Antibody Fv changes against a Demerecviridae tetratricopeptide repeat protein

Target, a tetratricopeptide repeat protein from Demerecviridae: MKASNLVALANIIETNASDYAVISITDNAIDGLTVVLERVDSGHVLTVQGDTLSELEQAIINGVQPF

Starting Fv, with heavy (HC) and light (LC) chains each numbered sequentially: VH: QVQLVQSGAEVKKPGSSVKVSCKASGGSFYLYEVGWVRQAPGQGLEWVGSVISVVGRTNYARKFQGRVTITADKSSNIAYMELTSLRFEDTAVYYCARDAIVKEGGYTAIDNGYFGVWGQGTTVTVSS VL: QSALTQPPSASGSPGQSVTISCTGTYNDIGRYNYVSWYQQHAGKVPKLMIFEVSKRPSGVPDRFSGSKSGNTASLTVSGLQAEDEADYYCSSIRSTNYRVVFGGGTKLTVL

Backbone model:
Amino acid sequence: MKASNLVALANIIETNASDYAVISITDNAIDGLTVVLERVDSGHVLTVQGDTLSELEQAIINGVQPF
Amino acid sequence: QVQLVQSGAEVKKPGSSVKVSCKASGGSFYLYEVGWVRQAPGQGLEWVGSVISVVGRTNYARKFQGRVTITADKSSNIAYMELTSLRFEDTAVYYCARDAIVKEGGYTAIDNGYFGVWGQGTTVTVSS
Amino acid sequence: QSALTQPPSASGSPGQSVTISCTGTYNDIGRYNYVSWYQQHAGKVPKLMIFEVSKRPSGVPDRFSGSKSGNTASLTVSGLQAEDEADYYCSSIRSTNYRVVFGGGTKLTVL
């Protein structure tokens, strides 16, 4: 995973999921990009997988719980 | 397609312990919540507890705390529920269950706590 | 007592709509959108019908719909069919401790 893609992903998470801690970010040929998030107040775990940053952004937006 | 296959039926005496296994085929437990849900004869669904291996969390229903241990083995893809100090009231079918997967717009999401895949159930009978 | 309150039974005729309620606390239902619904036919394993209050897994017909208002969630089954006769359980995640809670179940009878 290129450093610029990691910076972009961190910005996506900060913008859309600021109430969640990042547990892991992994990138492999089988699963693609996998992001595991944990909501700091409730302990809700959201795991999203995609092949592109745009797919991950959409998955995070759709998966996070509103206040 | 992932399948959850549980160990066979158990007949146990009061005061003993039971350990039920749940093996995933076609997928891993690591990223998912694996929950245990029981159903006594003629009764509703009751959550016993869960493990989420990727965050290292185990959580139990209050009434089972101190009597239940739930684990998952990453290398074998087998989850276990052990219930000790068995009572007649523990007679039930015990299900393991795993989170559903949501597939949309080219991505996959796992949203913990939504049990989309269920094992066949393991009948545990506590009898003297 | 179950953490979430459901009516013990519901009924409707084929083609009608039936709504099953599920009431809890702010921390069980009101705060977040964690409500799910499970269908269980007699002698069968439960099947997830609704998650995140209103979302349907692949393969669940759109005549099954979910909603929430305040601390009460609802499952609506429209165009009722004989095969919908089953037990229905709501479930949620308690916001303060991430424990899963179930309702007591509703037996749906198709008349």
């Amino acid at each position: 995973m290129k450093a610029s893609n990691l910076v972009a992903l961190a910005n996506i998470i900060e913008t859309n999921a600021s109430d969640y801690a990042v547990i892991s970010i992994t990138d492999n040929a089988i699963d693609g990009l996998t992001v595991v998030l944990e909501r700091v107040d409730s302990g809700h775990v959201l795991t999203v997988q995609g092949d592109t940053l745009s797919e991950l952004e959409q998955a995070i937006i759709n998966g996070v719980q509103p206040f | 397609q992932v399948q959850l296959v549980q160990s066979g039926a158990e007949v146990k005496k009061p005061g003993s312990s039971v350990k039920v296994s749940c093996k995933a085929s076609g997928g891993s437990f690591y990223l998912y919540e694996v929950g245990w849900v029981r159903q006594a004869p003629g009764q509703g669904l009751e959550w016993v507890g869960s493990v989420i291996s990727v965050v290292g969390r185990t959580n139990y229903a209050r009434k089972f705390q101190g009597r239940v241990t739930i684990t998952a083995d990453k290398s074998s893809n087998i989850a276990y529920m052990e219930l000790t100090s068995l009572r007649f009231e523990d007679t039930a079918v015990y299900y393991c269950a795993r989170d559903a997967i949501v597939k949309e717009g080219g991505y996959t999401a796992i949203d913990n706590g939504y049990f989309g895949v269920w094992g066949q159930g393991t009948t545990v009978t506590v009898s003297s | 007592q179950s953490a979430l309150t459901q009516p013990p039974s519901a009924s409707g005729s084929p083609g009608q709509s039936v709504t099953i309620s599920c009431t809890g606390t702010y921390n069980d239902i009101g705060r977040y959108n964690y409500v799910s619904w499970y269908q269980q036919h007699a002698g069968k394993v439960p099947k997830l019908m609704i998650f995140e209050v209103s979302k349907r897994p692949s393969g669940v017909p759109d005549r099954f719909s979910g909603s929430k208002s305040g601390n009460t969630a609802s499952l609506t089954v429209s165009g009722l069919q004989a095969e919908d006769e089953a037990d229905y359980y709501c479930s949620s995640i308690r916001s303060t401790n991430y424990r899963v809670v179930f309702g007591g179940g509703t037996k749906l009878t198709v008349l």

Every structure and effect on binding described here was computed, not measured.

1. HC L31F + HC Y107L. L31 in CDR-H1 rested on target T47, while Y107 in CDR-H3 lay along target helix residues E55, Q58 and A59 and hydrogen-bonded to N62. The candidate was predicted to bind worse than the start and was dropped. F31 reached target T26, D31, T34 and V36, but L107 left the helix and CDR-H3 lost two backbone hydrogen bonds, probably outweighing that gain.

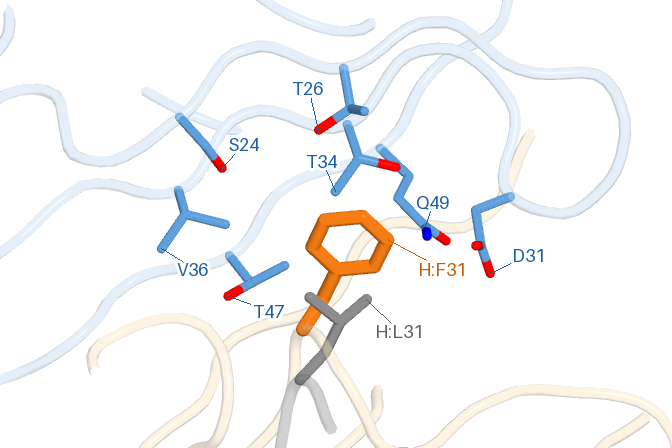
HC L31F is shown with the old side chain gray, the new one orange, and target residues including T26, D31, T34 and V36 blue. In every panel, a dashed line is a polar contact in that particular model; the text goes by what most predictions agree on, which may be fewer bonds.

2. HC L31T + HC Y107F. The same residues, facing target T47 and the helix, were replaced. By the model, binding became far less likely, and the start remained the working design. The antibody could not be placed reliably, so contacts offered no explanation, although phenylalanine lacks tyrosine's hydrogen-bonding hydroxyl.

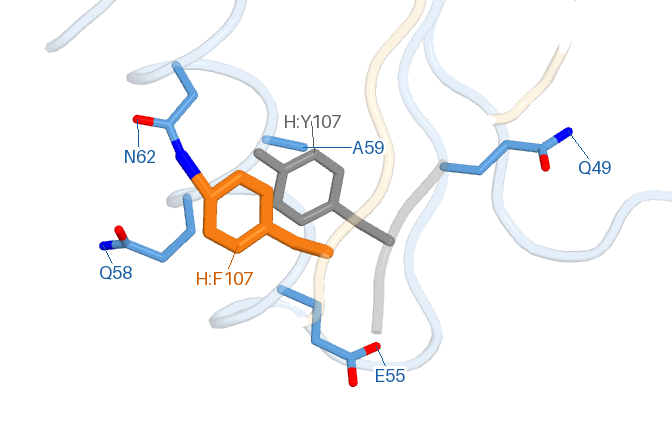
HC Y107F is shown with target E55, Q58, A59 and N62.

3. HC G56D + LC R31N. G56 in CDR-H2 had no stable contact, and R31 in CDR-L1 formed a salt bridge with target D41. Predicted binding hardly moved, and neither change was kept. Neither new residue engaged the target, suggesting that the bridge was dispensable.

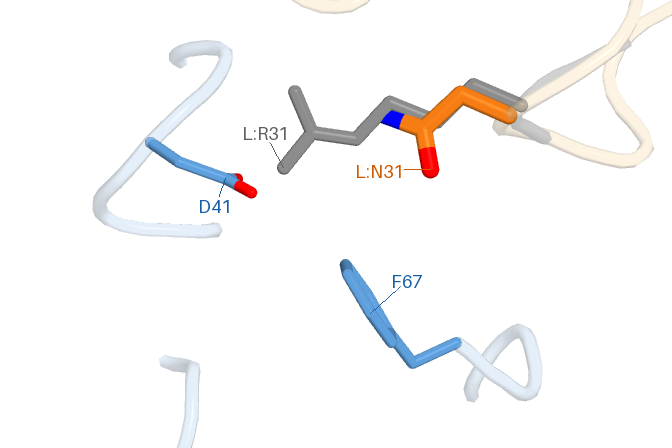
LC R31N is shown with target D41 and F67.

4. HC A109V + LC R94Y. A109 in CDR-H3 grazed target T47 and V48, while R94 in CDR-L3 had no lasting contact. This pair was predicted to bind better and became the working design. V109 settled against target A59, Y94 brushed target S42, and LC Y98 gained a backbone hydrogen bond to S42, though HC L31 left target T47. Valine's extra methyl groups plausibly filled space beside the helix, but neither change was tested alone.

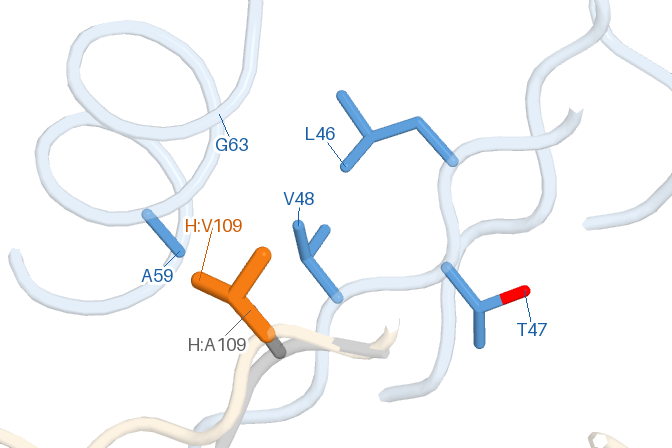
HC A109V is shown with target T47, V48 and A59.

5. HC I101P + HC D111N. Within CDR-H3, I101 made no persistent contact, and D111 only skimmed target H44, V45, L46, G63 and Q65. The model rated binding more likely, and both changes were carried forward. N111 packed against target H44, although HC N112 lost its backbone bond to target V45. P101 stayed off the target. A neutral amide may have tolerated burial better, or proline may have stiffened the loop.

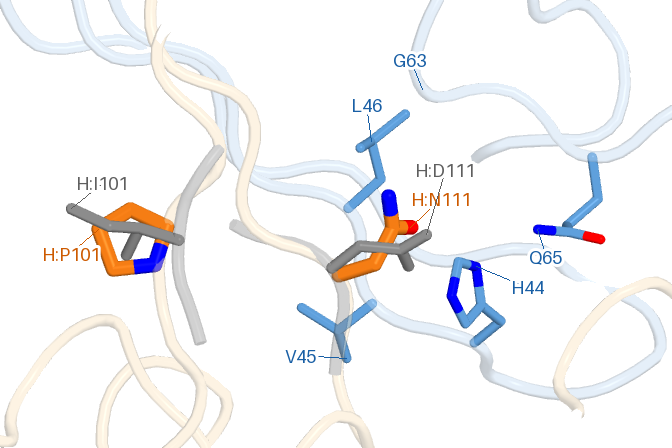
HC I101P + HC D111N is shown with target H44, V45 and G63.

6. HC Y107S. The tyrosine still covered target E55, Q58 and A59 and bonded to N62. Predicted binding worsened, so tyrosine stayed. Serine touched only A59, apparently too short to span the helix surface or deliver its hydroxyl to N62.

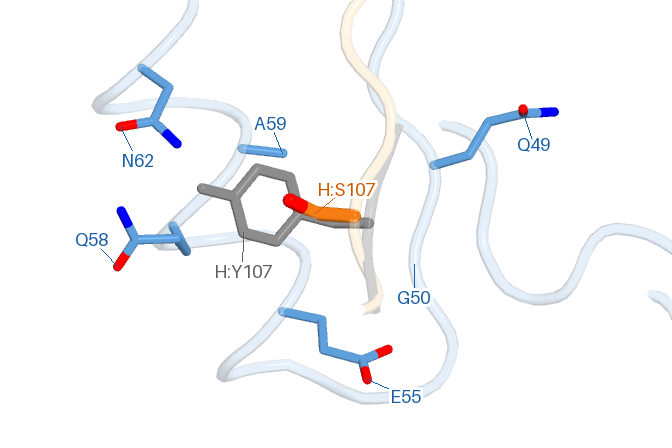
HC Y107S is shown with target E55, Q58, A59 and N62.

7. HC Y107E. An acid replaced the same helix-facing ring. The candidate was far less likely to bind, by the model, and was discarded. Glutamate contacted target E55 and Q58 but lost A59 and N62. Putting a negative charge beside E55 probably compounded the loss of the ring.

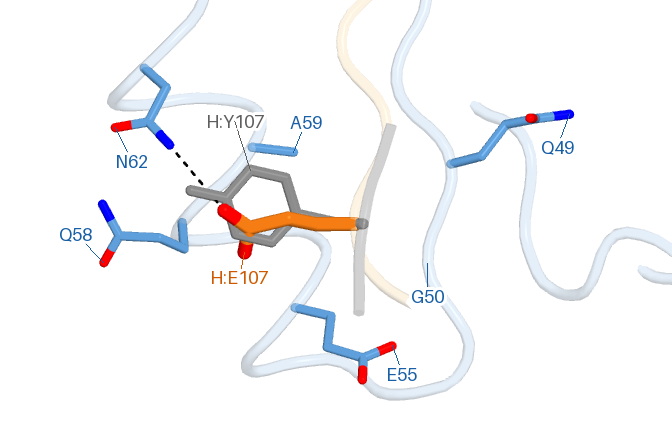
HC Y107E is shown with target E55, Q58, A59 and N62.

8. HC R57E + HC N111E. R57 in CDR-H2 formed a salt bridge with target E38 and bonded to the G43 backbone, while N111 leaned on target H44. Predicted binding was about the same, and the working design stood. E57 sat near the like-charged E38, E111 met target L46, and HC N112 regained its backbone bond to target V45. Gains may have offset losses, or the bridge contributed little.

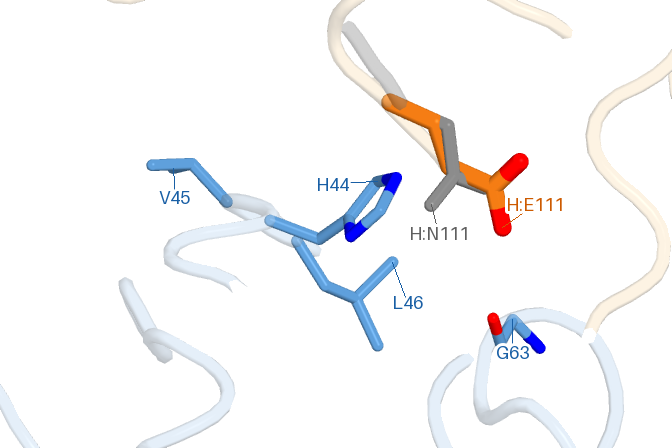
HC N111E is shown with target H44, V45 and L46.

9. HC G106H + LC S95H. G106 in CDR-H3 lightly touched target Q49, G50, D51 and E55, and S95 in CDR-L3 grazed target D41 and S42. The model found binding about as likely as before, so neither was adopted. H106 rested on E55 and H95 remained marginal, suggesting that these edge positions accepted histidine without profiting from it.

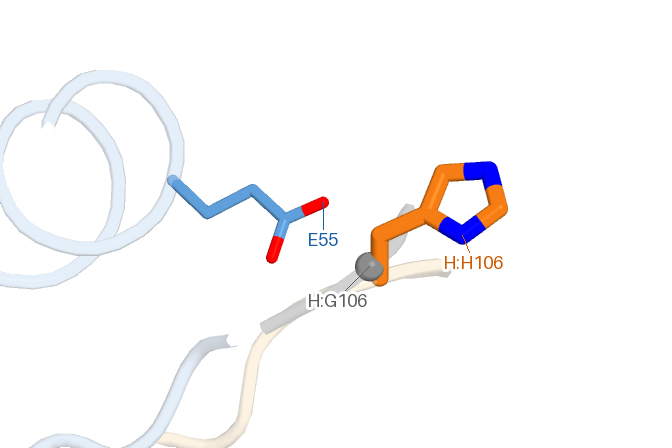
HC G106H is shown with target E55.

10. HC V54Y + LC E52H. V54 in CDR-H2 sat against target V36, and E52 in CDR-L2 brushed target Q65. With predicted binding essentially unchanged, the pair was set aside. Y54 kept V36 and hydrogen-bonded to target S24, while H52 reached target P66. HC V55 lost target I23, perhaps cancelling those gains.

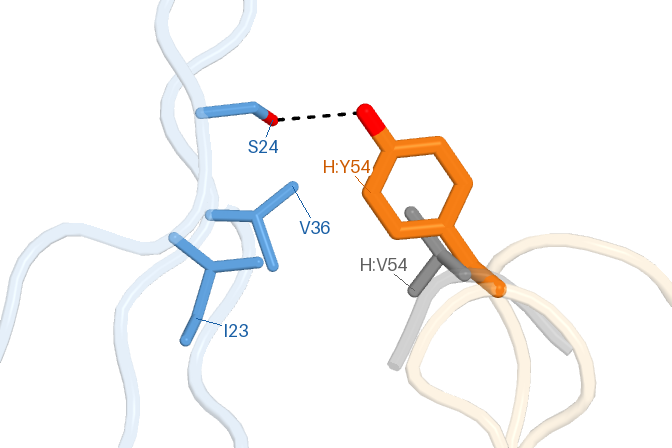
HC V54Y is shown with target I23, S24 and V36.

11. HC Y32F. This CDR-H1 tyrosine had no stable target contact. The candidate was predicted to bind better and became the working design. F32 did not engage the target either, but HC N111 bonded to the target G63 backbone, HC N112 recovered its backbone bond to target V45, and LC Y32 packed against target D41. Removing the hydroxyl may have helped indirectly, by letting the loops settle.

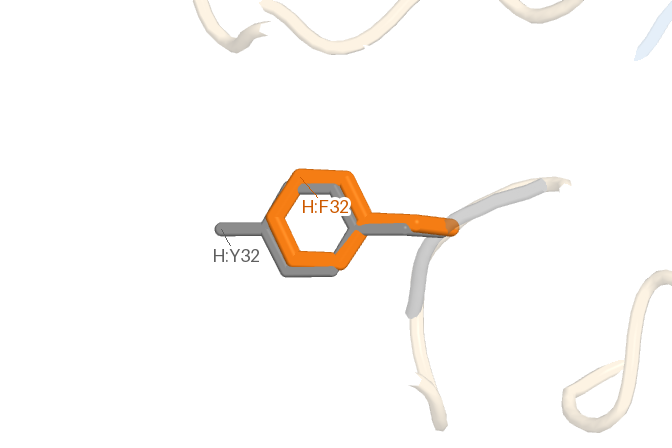
HC Y32F is shown with no target residue near enough to draw.

12. HC V109A + LC S95Y. V109 contacted target A59, while S95 skimmed target D41 and S42. Predicted binding was much worse, and both changes were rejected. Y95 packed against S42, but A109 no longer reached A59, and hydrogen bonds from HC N111 to target G63 and HC N112 to target H44 disappeared. This fitted a packing role for valine, although the bulky tyrosine could have shared responsibility.

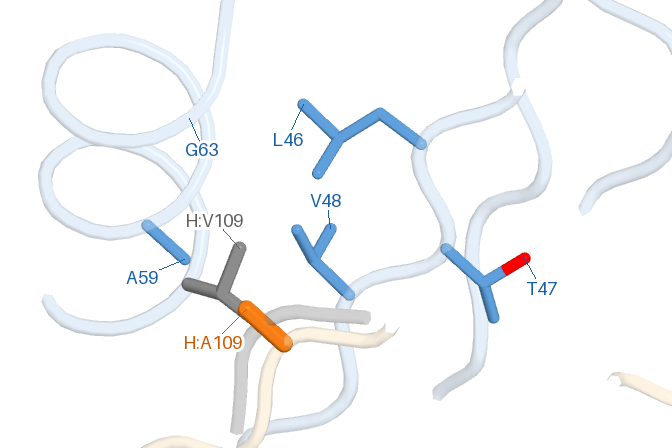
HC V109A is shown with target L46, T47 and A59.

13. HC N112R. This CDR-H3 asparagine held target H44 and V45 through backbone and side-chain hydrogen bonds. Arginine made binding less likely in the model and was not retained. It still touched V45 and bonded to target T47, but the earlier network was gone, probably because it depended on a short amide.

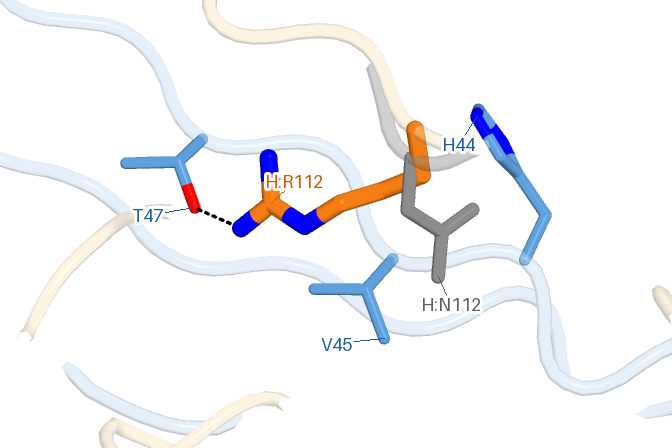
HC N112R is shown with target H44, V45 and T47.

14. LC E52T. The glutamate made only glancing contact with target N62 and Q65. The binding prediction stayed level, leaving the working design in place. T52 had no lasting contact, consistent with a peripheral position, and the loss of the HC N111 bond to target G63 carried no evident cost.

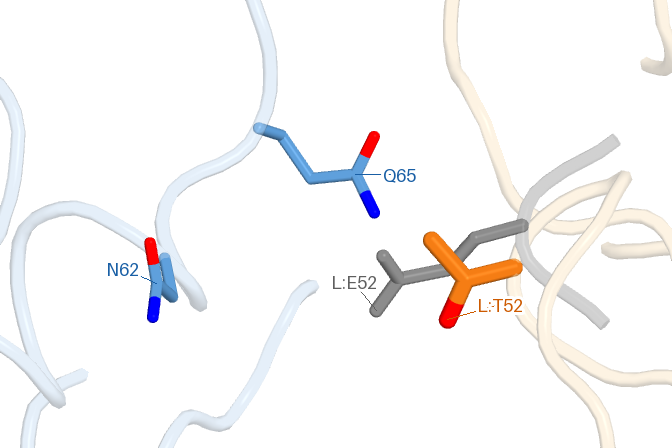
LC E52T is shown with target N62 and Q65.

15. HC I110F + LC S95D. I110 in CDR-H3 lay against target T47 and paired with its backbone, while S95 bordered target D41 and S42. The candidate was predicted to bind worse and was dropped. F110 kept T47 and added target Q49, but D95 disengaged, HC R57 lost target G43, and HC N111 lost its packing on target H44. Either the ring's bulk or repulsion between D95 and D41 could have shifted the fit.

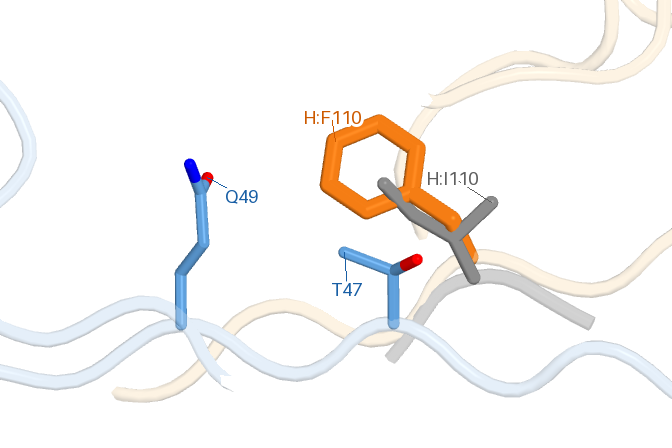
HC I110F is shown with target T47 and Q49.

16. HC Y107W + HC N112I. Y107 held the target helix, and N112 bonded to target H44 and V45. By the model, this pair was far less likely to bind, and it was discarded. W107 covered the helix and I112 touched V45, but both positions lost their hydrogen bonds. Packing alone apparently could not replace them.

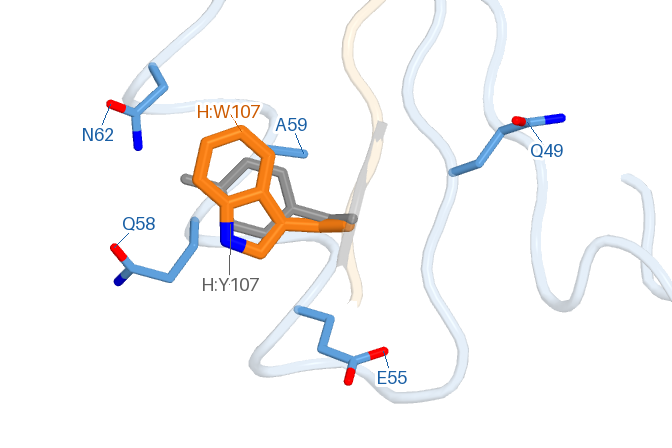
HC Y107W is shown with target E55, Q58, A59 and N62.

The best design was candidate 11, carrying HC Y32F + HC I101P + HC A109V + HC D111N + LC R94Y. It was predicted to bind far better than the start, with a confidently modelled interface.

Final sequence: VH: QVQLVQSGAEVKKPGSSVKVSCKASGGSFYLFEVGWVRQAPGQGLEWVGSVISVVGRTNYARKFQGRVTITADKSSNIAYMELTSLRFEDTAVYYCARDAPVKEGGYTVINNGYFGVWGQGTTVTVSS VL: QSALTQPPSASGSPGQSVTISCTGTYNDIGRYNYVSWYQQHAGKVPKLMIFEVSKRPSGVPDRFSGSKSGNTASLTVSGLQAEDEADYYCSSIYSTNYRVVFGGGTKLTVL

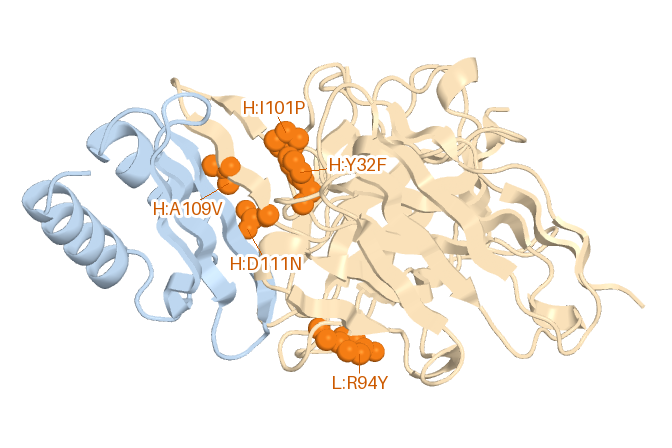
The final complex is shown with the target pale blue, the binder pale orange and the changed side chains as orange spheres.

The predictions favored a CDR-H3 that paired its backbone with target V45, T47 and Q49 while gripping the adjacent helix. The clearest preferences were tyrosine at HC 107, combining a ring with a bond to target N62, and asparagine at HC 112, bonding to target H44 and V45. Phenylalanine was preferred at HC 32 despite lacking direct contact. Evidence for branched hydrophobic residues at HC 109 and 110, and for HC P101, HC N111 and LC Y94, came only from paired changes. Around this core, HC V54 and V55 covered hydrophobic target strand residues, and LC Y32, Y34 and Y98 lined the target's R39 to H44 region. The model disfavored shrinking HC 107, placing an acid there, or trading the core hydrogen bonds for bulk.